User: The target is a RimJ/RimL-family protein N-acetyltransferase from Bacteroidota: MSNIIIKRVTLHDIEALQQIGRQTFAETFAPFNSAENMATYLEEGFAYDKLAAELQKENSEFYFAMLDNAVIGYLKLNTGDTQTELKEQGALEIERIYVQQEFHGKRVGQLLYDKAIAVAIEKQVQYVWLGVWEKNSRAIRFYQKNGFVAFDKHLFQLGNDVQTDFMMRKRLDGSLEIQPLLENENVILYPLRESDFDSLYAVASDPKVWEQHPNKNRWQLEVFRTFFDGAIQSKGAFKIVDKTTGKAIGCTRFYDYNPQEKSIFIGYTFYGTISWGKGINQQVKALMLEYIFPFVNQVFLHVGAHNIRSQIAVGRTGAKKIGEQAVAYFGETSLLNFVYVIEKESWRM

The starting design is an 88-residue minibinder: MSKALKLFIEEISEKYNLSEEEIKKLEKFAEKLSEEENVNEVKARRFVFEDEEGREVYKALKKKMSEKAFWMMVFMIAFLLFGKPPII

Predicted structure:
Amino acid sequence: MSNIIIKRVTLHDIEALQQIGRQTFAETFAPFNSAENMATYLEEGFAYDKLAAELQKENSEFYFAMLDNAVIGYLKLNTGDTQTELKEQGALEIERIYVQQEFHGKRVGQLLYDKAIAVAIEKQVQYVWLGVWEKNSRAIRFYQKNGFVAFDKHLFQLGNDVQTDFMMRKRLDGSLEIQPLLENENVILYPLRESDFDSLYAVASDPKVWEQHPNKNRWQLEVFRTFFDGAIQSKGAFKIVDKTTGKAIGCTRFYDYNPQEKSIFIGYTFYGTISWGKGINQQVKALMLEYIFPFVNQVFLHVGAHNIRSQIAVGRTGAKKIGEQAVAYFGETSLLNFVYVIEKESWRM
Amino acid sequence: MSKALKLFIEEISEKYNLSEEEIKKLEKFAEKLSEEENVNEVKARRFVFEDEEGREVYKALKKKMSEKAFWMMVFMIAFLLFGKPPII
């Protein structure tokens, strides 16, 4: 074990890359294919021109795991426009970690992963991410152990078959992950996206939703656009979906994380009137609090002084009123709010 | 369609006794998938459910092969098209 070295792959190494690729592929597919056809598949799939093109992409990087002079695994990383999805400039994708079968269970995968993180730190990325099939339990557990959390999923149904792909990430910029994917049997909270505007406005366009809120006019299209833009810019907002209907039912947000005080806010919460009085807010808050209390000791809420519905809902969470403060919401004037706190210890640790 | 991909489709056709209609569906699926970029195993699997040709292939072939065999077939097609073997 002491002699495993991680080496950057260049065009000079392309034959070695072909060889390890062919070997790892054969380990995977040999049981499913004829031996006579395998040579043709490997020749075309690992053709020199295909691998050379990948190696020449500036934002695509390969690394070998080497034992003495033998290549025993490899790592593929993407940044910029070579990422398979999302393509955020501050992100690095782990596209592939492969280890030869005879070296499984010998921590070679961890060494390749550690190199991926070292490269990500050197590039000063905000986060590292990957996509993974829900049934790939081994990969999911490996990345969870290394601090990755799910932040999206793609759910599709074909007849009785329901399939789920998870997108998982780990932040490297010192910031707390405040937009995880959260769910229970009844509701799911997705990180808010620009494409969610219409589904949330269908809920928010009802004036009754806003009657007691600081800004009673948020049902108006342009006013809601400002609210929604603030939610997107916060990078802490969620779309709330009822799992029974598949429909958006509201929005909520983590904001103003304070690492020195170990505190954060929950707020900017609204639900469609159909969802009122059904215990949904208690479930949403439970999901959020269970996630965040490992990282903070206090959760604060600002509730408008005239928002009686929200004051009652906050009281049901066990929050205590501790004061009053003028608060300026994104794009809006400053208004009087009551300040509530939920302590970690009182949340029934 | 590449020589290796044609050979693979012939191999699957013989192994699972596919009809001419089923072979045509599989070929059409491979053509549609080839229009995508940067496909890995996760994206290939999503493509099966998000694309009409993919859904047609799934419906047609699921009764002739195990779920594992079906996904290995899809991942092999993606590999022959893009050179990105799956993580399994």

What is the site like?

Advisor: Target Phe25, Phe29, Tyr41 and Phe46 offer a hydrophobic surface, and Trp133, Phe156 and Leu158 another, with charged residues nearby. All structures and effects here are computed predictions, judged at the interface, not measurements.

User: Binder Ala4 touches target Thr40, Tyr41 and Glu44; Lys15 grazes Phe32, Lys84 pairs with Glu95, and Pro86 meets Phe29. What happens to binding with p.Ala4Trp/p.Lys15Trp/p.Lys84Glu/p.Pro86Met?

Advisor: It likely goes down. No reliable pose emerges; added bulk or charge reversal could be responsible.

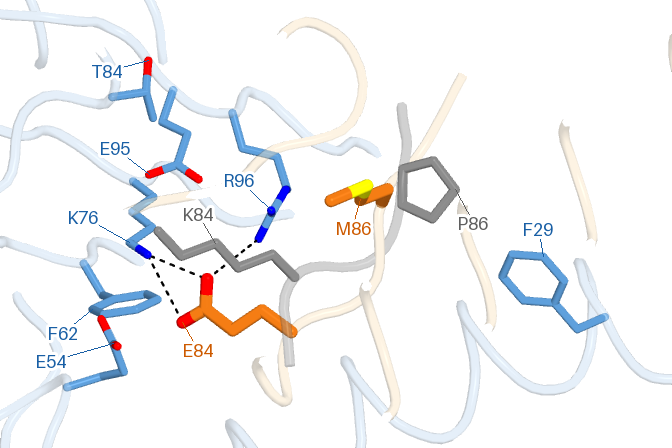
Mutations p.Lys84Glu/p.Pro86Met near target Phe29, Lys76 and Glu95, with old side chains gray, new ones orange and target residues blue. These views use one predicted model apiece and draw its polar contacts as dashes; only those that persist from model to model count as bonds in the text.

User: Binder Ser2 hydrogen-bonds to target Glu44; Phe8, Met76 and Leu80 surround Tyr41. Does p.Ser2Asp/p.Phe8Met/p.Met76Gly/p.Leu80Phe hurt or help?

Advisor: It is predicted to hurt. Placement becomes uncertain, perhaps because glycine removes hydrophobic packing and loosens the helix.

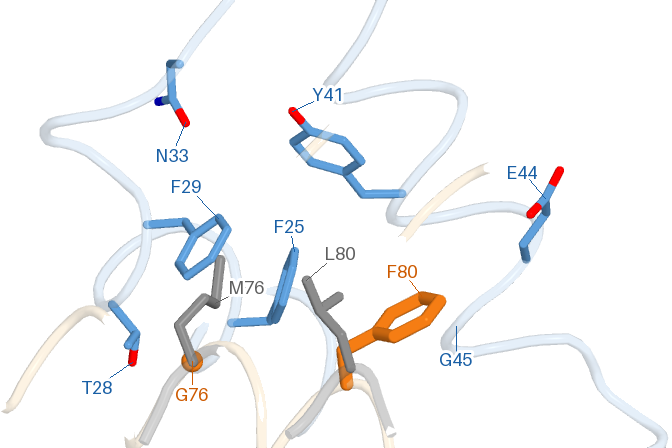
Mutations p.Met76Gly/p.Leu80Phe near target Phe25, Phe29 and Tyr41.

User: Binder Arg45 and Arg46 pair with target Asp165 and Glu85, Lys68 touches Phe32, and Phe79 meets Phe25 and Phe46. Is p.Arg45Gln/p.Arg46Glu/p.Lys68Arg/p.Phe79Ile an improvement?

Advisor: No, it is predicted on par. Both salt bridges vanish, but the pose shifts: Gln45 reaches target Phe156 and Gln157, Arg68 reaches Gly159, and Ile79 stays among the aromatics, possibly compensating.

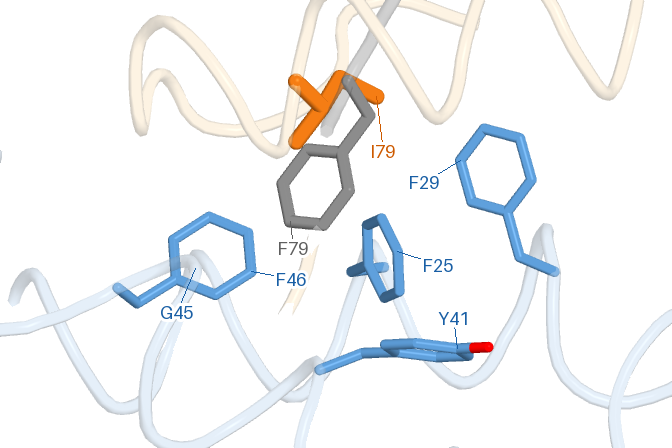
Mutation p.Phe79Ile near target Phe25, Phe29 and Phe46.

User: Binder Tyr58 touches target Leu158 and hydrogen-bonds to Asp161; Glu67 pairs with Lys135. Does binding rise after p.Tyr58His/p.Glu67Lys?

Advisor: No, predicted binding stays flat. His58 keeps the Leu158 contact and Lys67 meets Asp161, perhaps offsetting the lost polar bonds.

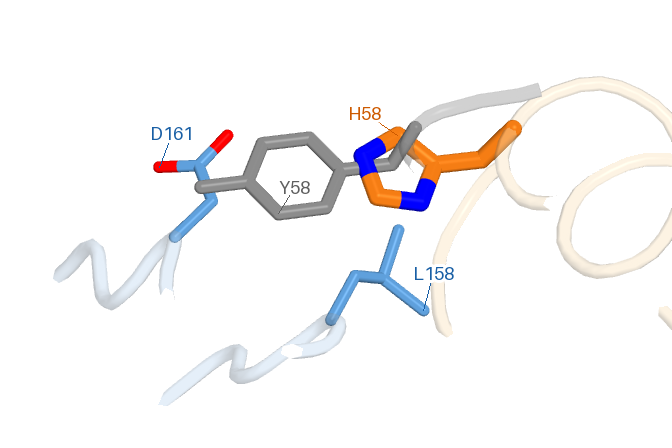
Mutation p.Tyr58His near target Leu158 and Asp161.

User: Binder Ala4 sits against target Thr40, Tyr41 and Glu44, and Phe49 against Phe156, Leu158 and Gln163. Does p.Ala4Gly/p.Phe49Tyr favour binding or disfavour it?

Advisor: Modelling says it favours it, so this becomes the working design. Gly4 retains only a backbone hydrogen bond to Glu44, Tyr49 adds target Gln157, and binder Lys15 bonds to target Phe32's backbone. Tyrosine may suit this partly polar patch, but neither mutation is isolated.

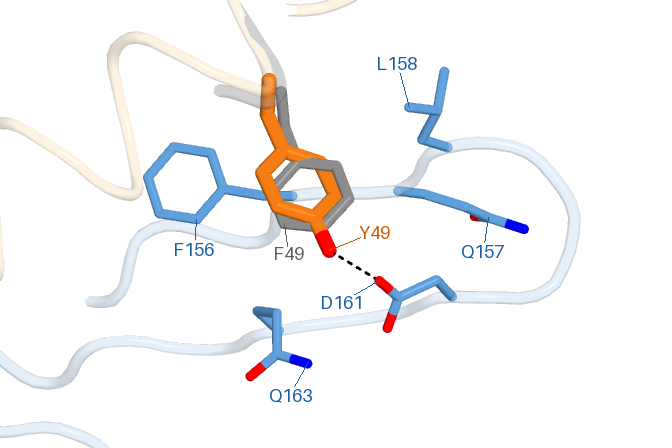
Mutation p.Phe49Tyr near target Phe156, Gln157 and Leu158.

User: Binder Leu7 touches target Asn37, Thr40 and Tyr41; Arg45 meets Trp133 and Asp165, Glu67 sits near Asp161, and Lys68 touches Phe32. Is p.Leu7Tyr/p.Arg45Gln/p.Glu67Asn/p.Lys68Glu a weaker or stronger partner?

Advisor: Weaker, by prediction. Tyr7 keeps only Thr40, Gln45 trades its partners for target Gln163, and the other two scarcely reach the target. Thinner packing may explain it.

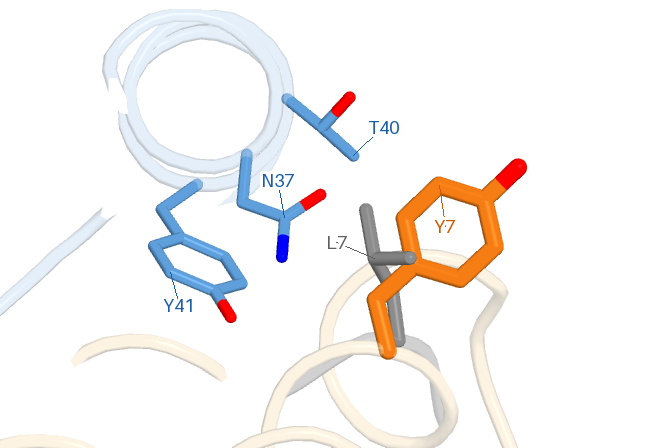
Mutation p.Leu7Tyr near target Asn37, Thr40 and Tyr41.

User: Binder Leu7, Arg45, Tyr49 and Phe79 rest on target Tyr41, Trp133, Phe156 and Phe25, respectively. What happens with p.Leu7Phe/p.Arg45Tyr/p.Tyr49Phe/p.Phe79Ile?

Advisor: Binding likely drops sharply, with no dependable pose. New rings at 7 and 45 may fit poorly, though blame cannot be assigned.

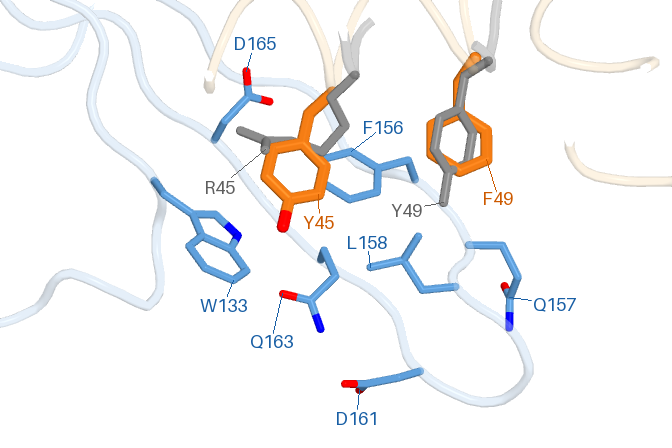
Mutations p.Arg45Tyr/p.Tyr49Phe near target Trp133, Phe156 and Asp165.

User: Binder Tyr58 contacts target Leu158 and Asp161; Leu81 skims Lys50. Does p.Tyr58Val/p.Leu81Ile hurt or help?

Advisor: Neither, in the prediction. Ile81 stays marginal and Val58 keeps only Leu158. Binder Tyr49 and Lys62 take over Asp161, plausibly compensating.

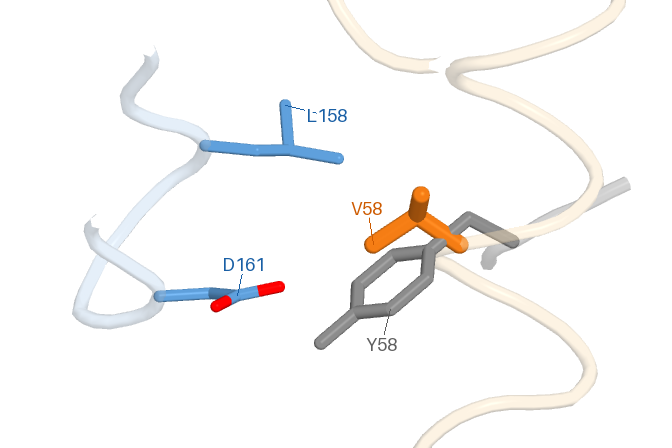
Mutation p.Tyr58Val near target Leu158 and Asp161.

User: Binder Ser2 bonds to target Glu44, Leu7 touches Tyr41, Glu37 grazes Lys87, and Arg46 meets Glu85, His154 and Phe156. Is p.Ser2Pro/p.Leu7Ile/p.Glu37Ala/p.Arg46Met an improvement?

Advisor: No, a predicted step backward. Ile7 and Met46 preserve the packing and Ala37 has no steady partner, but the Glu44 bond and Glu85 salt bridge disappear. Those losses may matter here, without a compensating shift in pose.

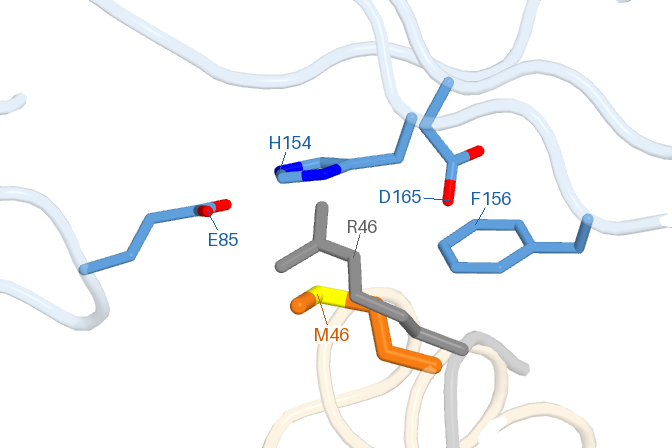
Mutation p.Arg46Met near target Glu85, His154 and Phe156.

User: Binder Leu5's backbone bonds to target Glu44, Tyr58 meets Leu158 and Asp161, Leu81 skims Lys50, and Ile87 touches Arg96. Does binding rise after p.Leu5Lys/p.Tyr58Val/p.Leu81Ile/p.Ile87Pro?

Advisor: Yes, predicted binding rises, making this the working design. Val58 and Ile81 behave as before, so the difference points to adding Lys5 and Pro87. Lys5 only brushes Glu44 and Pro87 has no steady partner, so contacts don't explain it; proline might stiffen the tail.

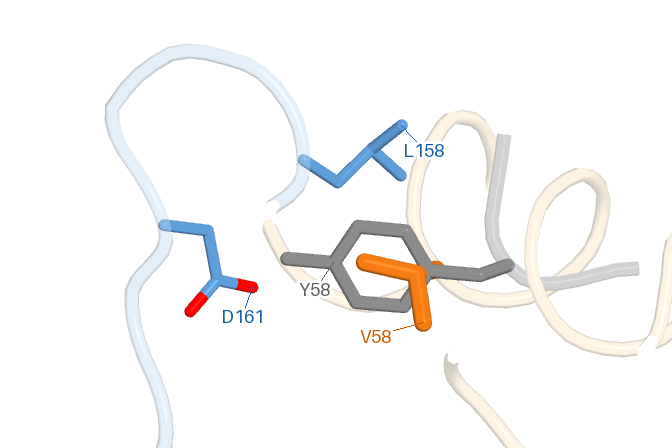
Mutation p.Tyr58Val beside target Leu158 and Asp161.

User: Binder Glu11 hydrogen-bonds to target Asn33, Ser34, Asn37 and Tyr41; Pro85 contacts Arg96. Does p.Glu11Leu/p.Pro85Tyr favour binding or disfavour it?

Advisor: It is expected to disfavour it. Tyr85 gains target Tyr74, Lys76 and Glu95, but Leu11 merely touches Phe32. Losing the polar network probably outweighs the new packing.

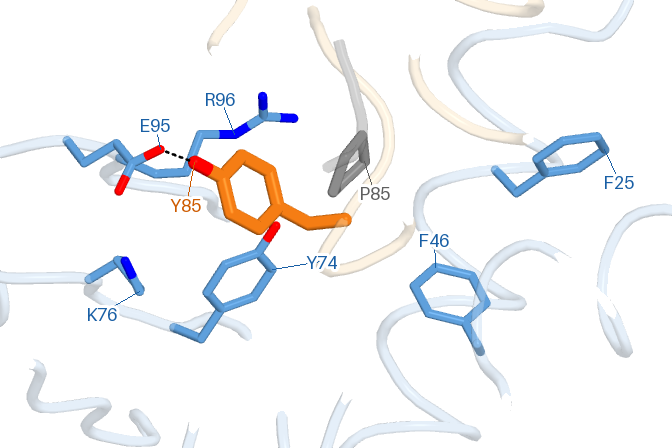
Mutation p.Pro85Tyr near target Tyr74, Lys76, Glu95 and Arg96.

User: Binder Phe8 lies against target Tyr41, and Glu67 pairs with Lys135. Is p.Phe8Met/p.Glu67Asp weaker or stronger?

Advisor: Weaker, the prediction suggests. Met8 still contacts Tyr41, while the shorter Asp67 loses the salt bridge. Earlier candidates lose that bridge without a predicted cost, so the missing ring may contribute.

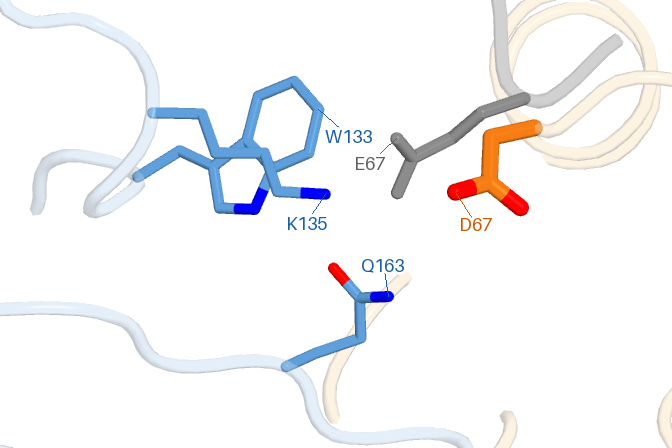
Mutation p.Glu67Asp near target Trp133, Lys135 and Gln163.

User: Binder Glu11 holds that polar network, and Met76 nestles among target Phe25, Phe29 and Tyr41. What happens with p.Glu11Leu/p.Met76Phe?

Advisor: Binding likely falls steeply. Leu11 again forfeits the hydrogen bonds. Phe76 keeps the same neighbours, but its rigid ring may fit less well than flexible methionine.

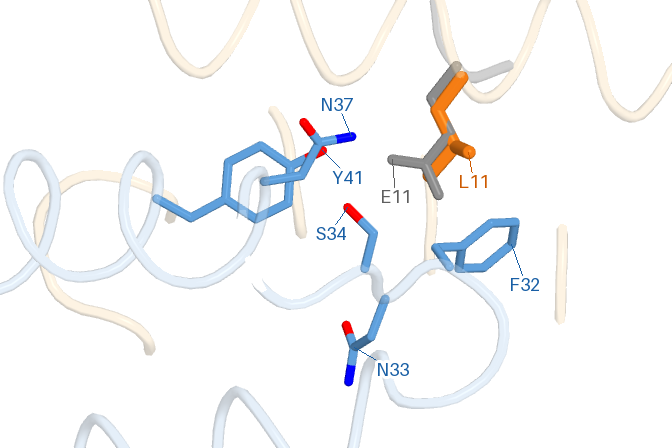
Mutation p.Glu11Leu near target Asn33, Ser34, Asn37 and Tyr41.

User: Binder Lys3 grazes target Glu44; Lys84 pairs with Glu95 but lies near Lys76. Does p.Lys3His/p.Lys84Val hurt or help?

Advisor: Neither, as modelled. His3 stays peripheral and Val84 just brushes target Arg96. Losing both attraction and repulsion may balance out.

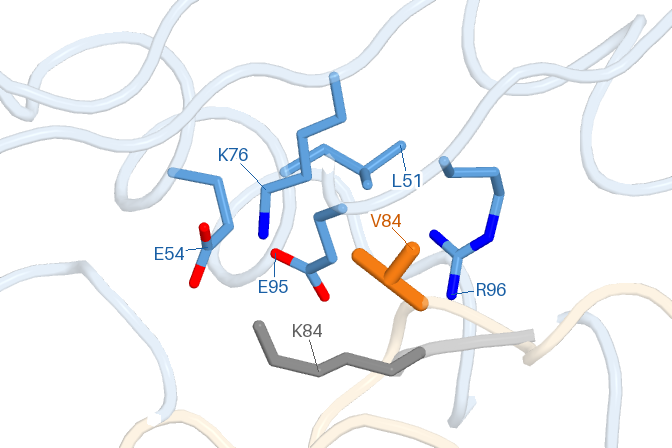
Mutation p.Lys84Val near target Lys76, Glu95 and Arg96.

User: Binder Ala44 and Val57 have no steady target partners. Is p.Ala44Thr/p.Val57Leu an improvement?

Advisor: Yes, a predicted improvement, and it becomes the working design. Neither new residue holds a target contact, but binder Asn40 now hydrogen-bonds to target Thr84, and binder Pro85's backbone to target Tyr98. Altered packing within the binder may be the cause.

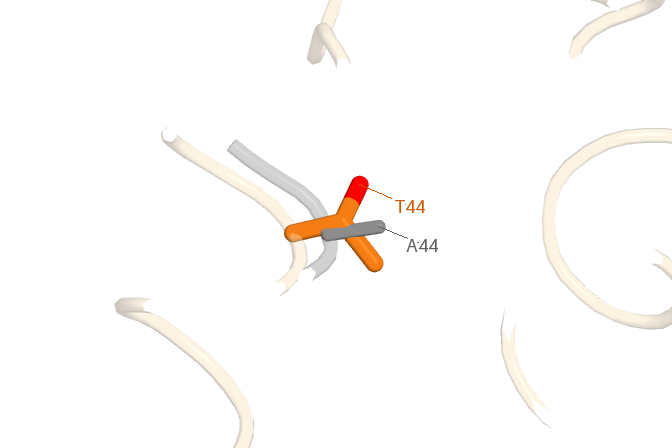
Mutation p.Ala44Thr, with no target residue close enough to draw.

User: Binder Gly83 skims target Gly45, Phe46, Lys50 and Arg96; Ile88 rests on Tyr98. Does binding rise after p.Gly83Glu/p.Ile88Glu?

Advisor: No, predicted binding falls heavily. Glu83 gains a salt bridge with Lys50, but Glu88 hardly reaches Tyr98. Lost hydrophobic packing or a loop strained without its glycine could explain it.

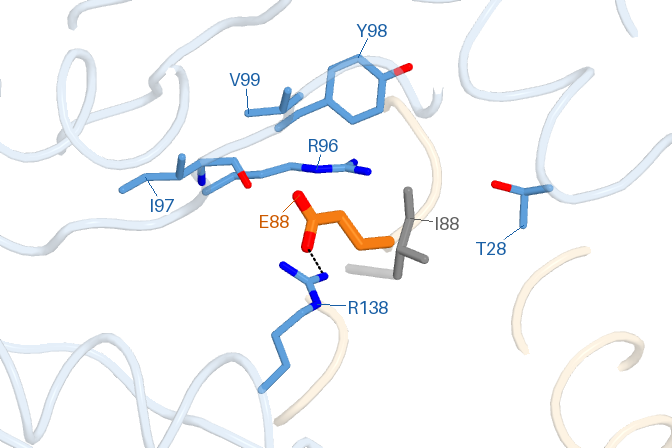
Mutation p.Ile88Glu near target Arg96, Ile97 and Tyr98.

User: Which design comes out best?

Advisor: The one carrying p.Ala4Gly/p.Leu5Lys/p.Ala44Thr/p.Phe49Tyr/p.Val57Leu/p.Tyr58Val/p.Leu81Ile/p.Ile87Pro, predicted to be far better than the start, with a confidently modelled interface: MSKGKKLFIEEISEKYNLSEEEIKKLEKFAEKLSEEENVNEVKTRRFVYEDEEGRELVKALKKKMSEKAFWMMVFMIAFLIFGKPPPI

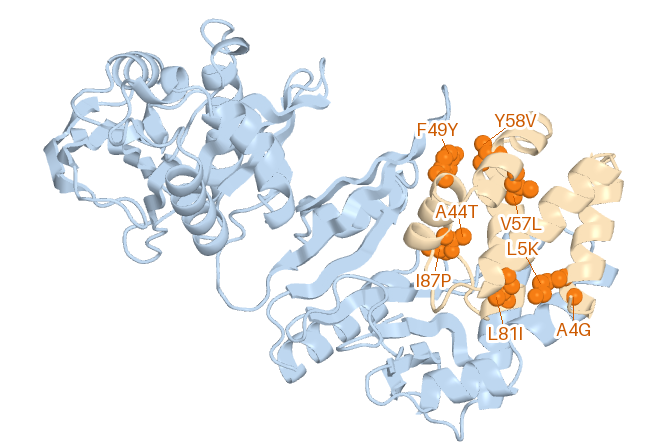
The final complex, target pale blue and binder pale orange, with changed side chains as orange spheres.

User: What does this target want from a binder?

Advisor: The predictions favour hydrophobic binder residues Leu7, Phe8, Met72, Met76, Phe79 and Leu80 over the surface formed by target Phe25, Phe29, Tyr41 and Phe46, with binder Glu11 hydrogen-bonding alongside.

Around target Phe156, Leu158 and Asp161, they favour an aromatic at binder position 49, where tyrosine can also hydrogen-bond, while valine suffices at 58. Binder Arg45, Arg46 and Glu67 complement target Asp165, Glu85 and Lys135, although some candidates do without those pairings. The binder's tail does best with Pro85, Pro86 and Ile88 packed against the target, and mutations away from the interface can also help.

Candidates with aromatics at binder position 7, leucine at 11, glycine or phenylalanine at 76, or glutamates at 83 and 88 all fare worse in prediction. Each carries several mutations, so these are cautions about combinations rather than verdicts on single residues.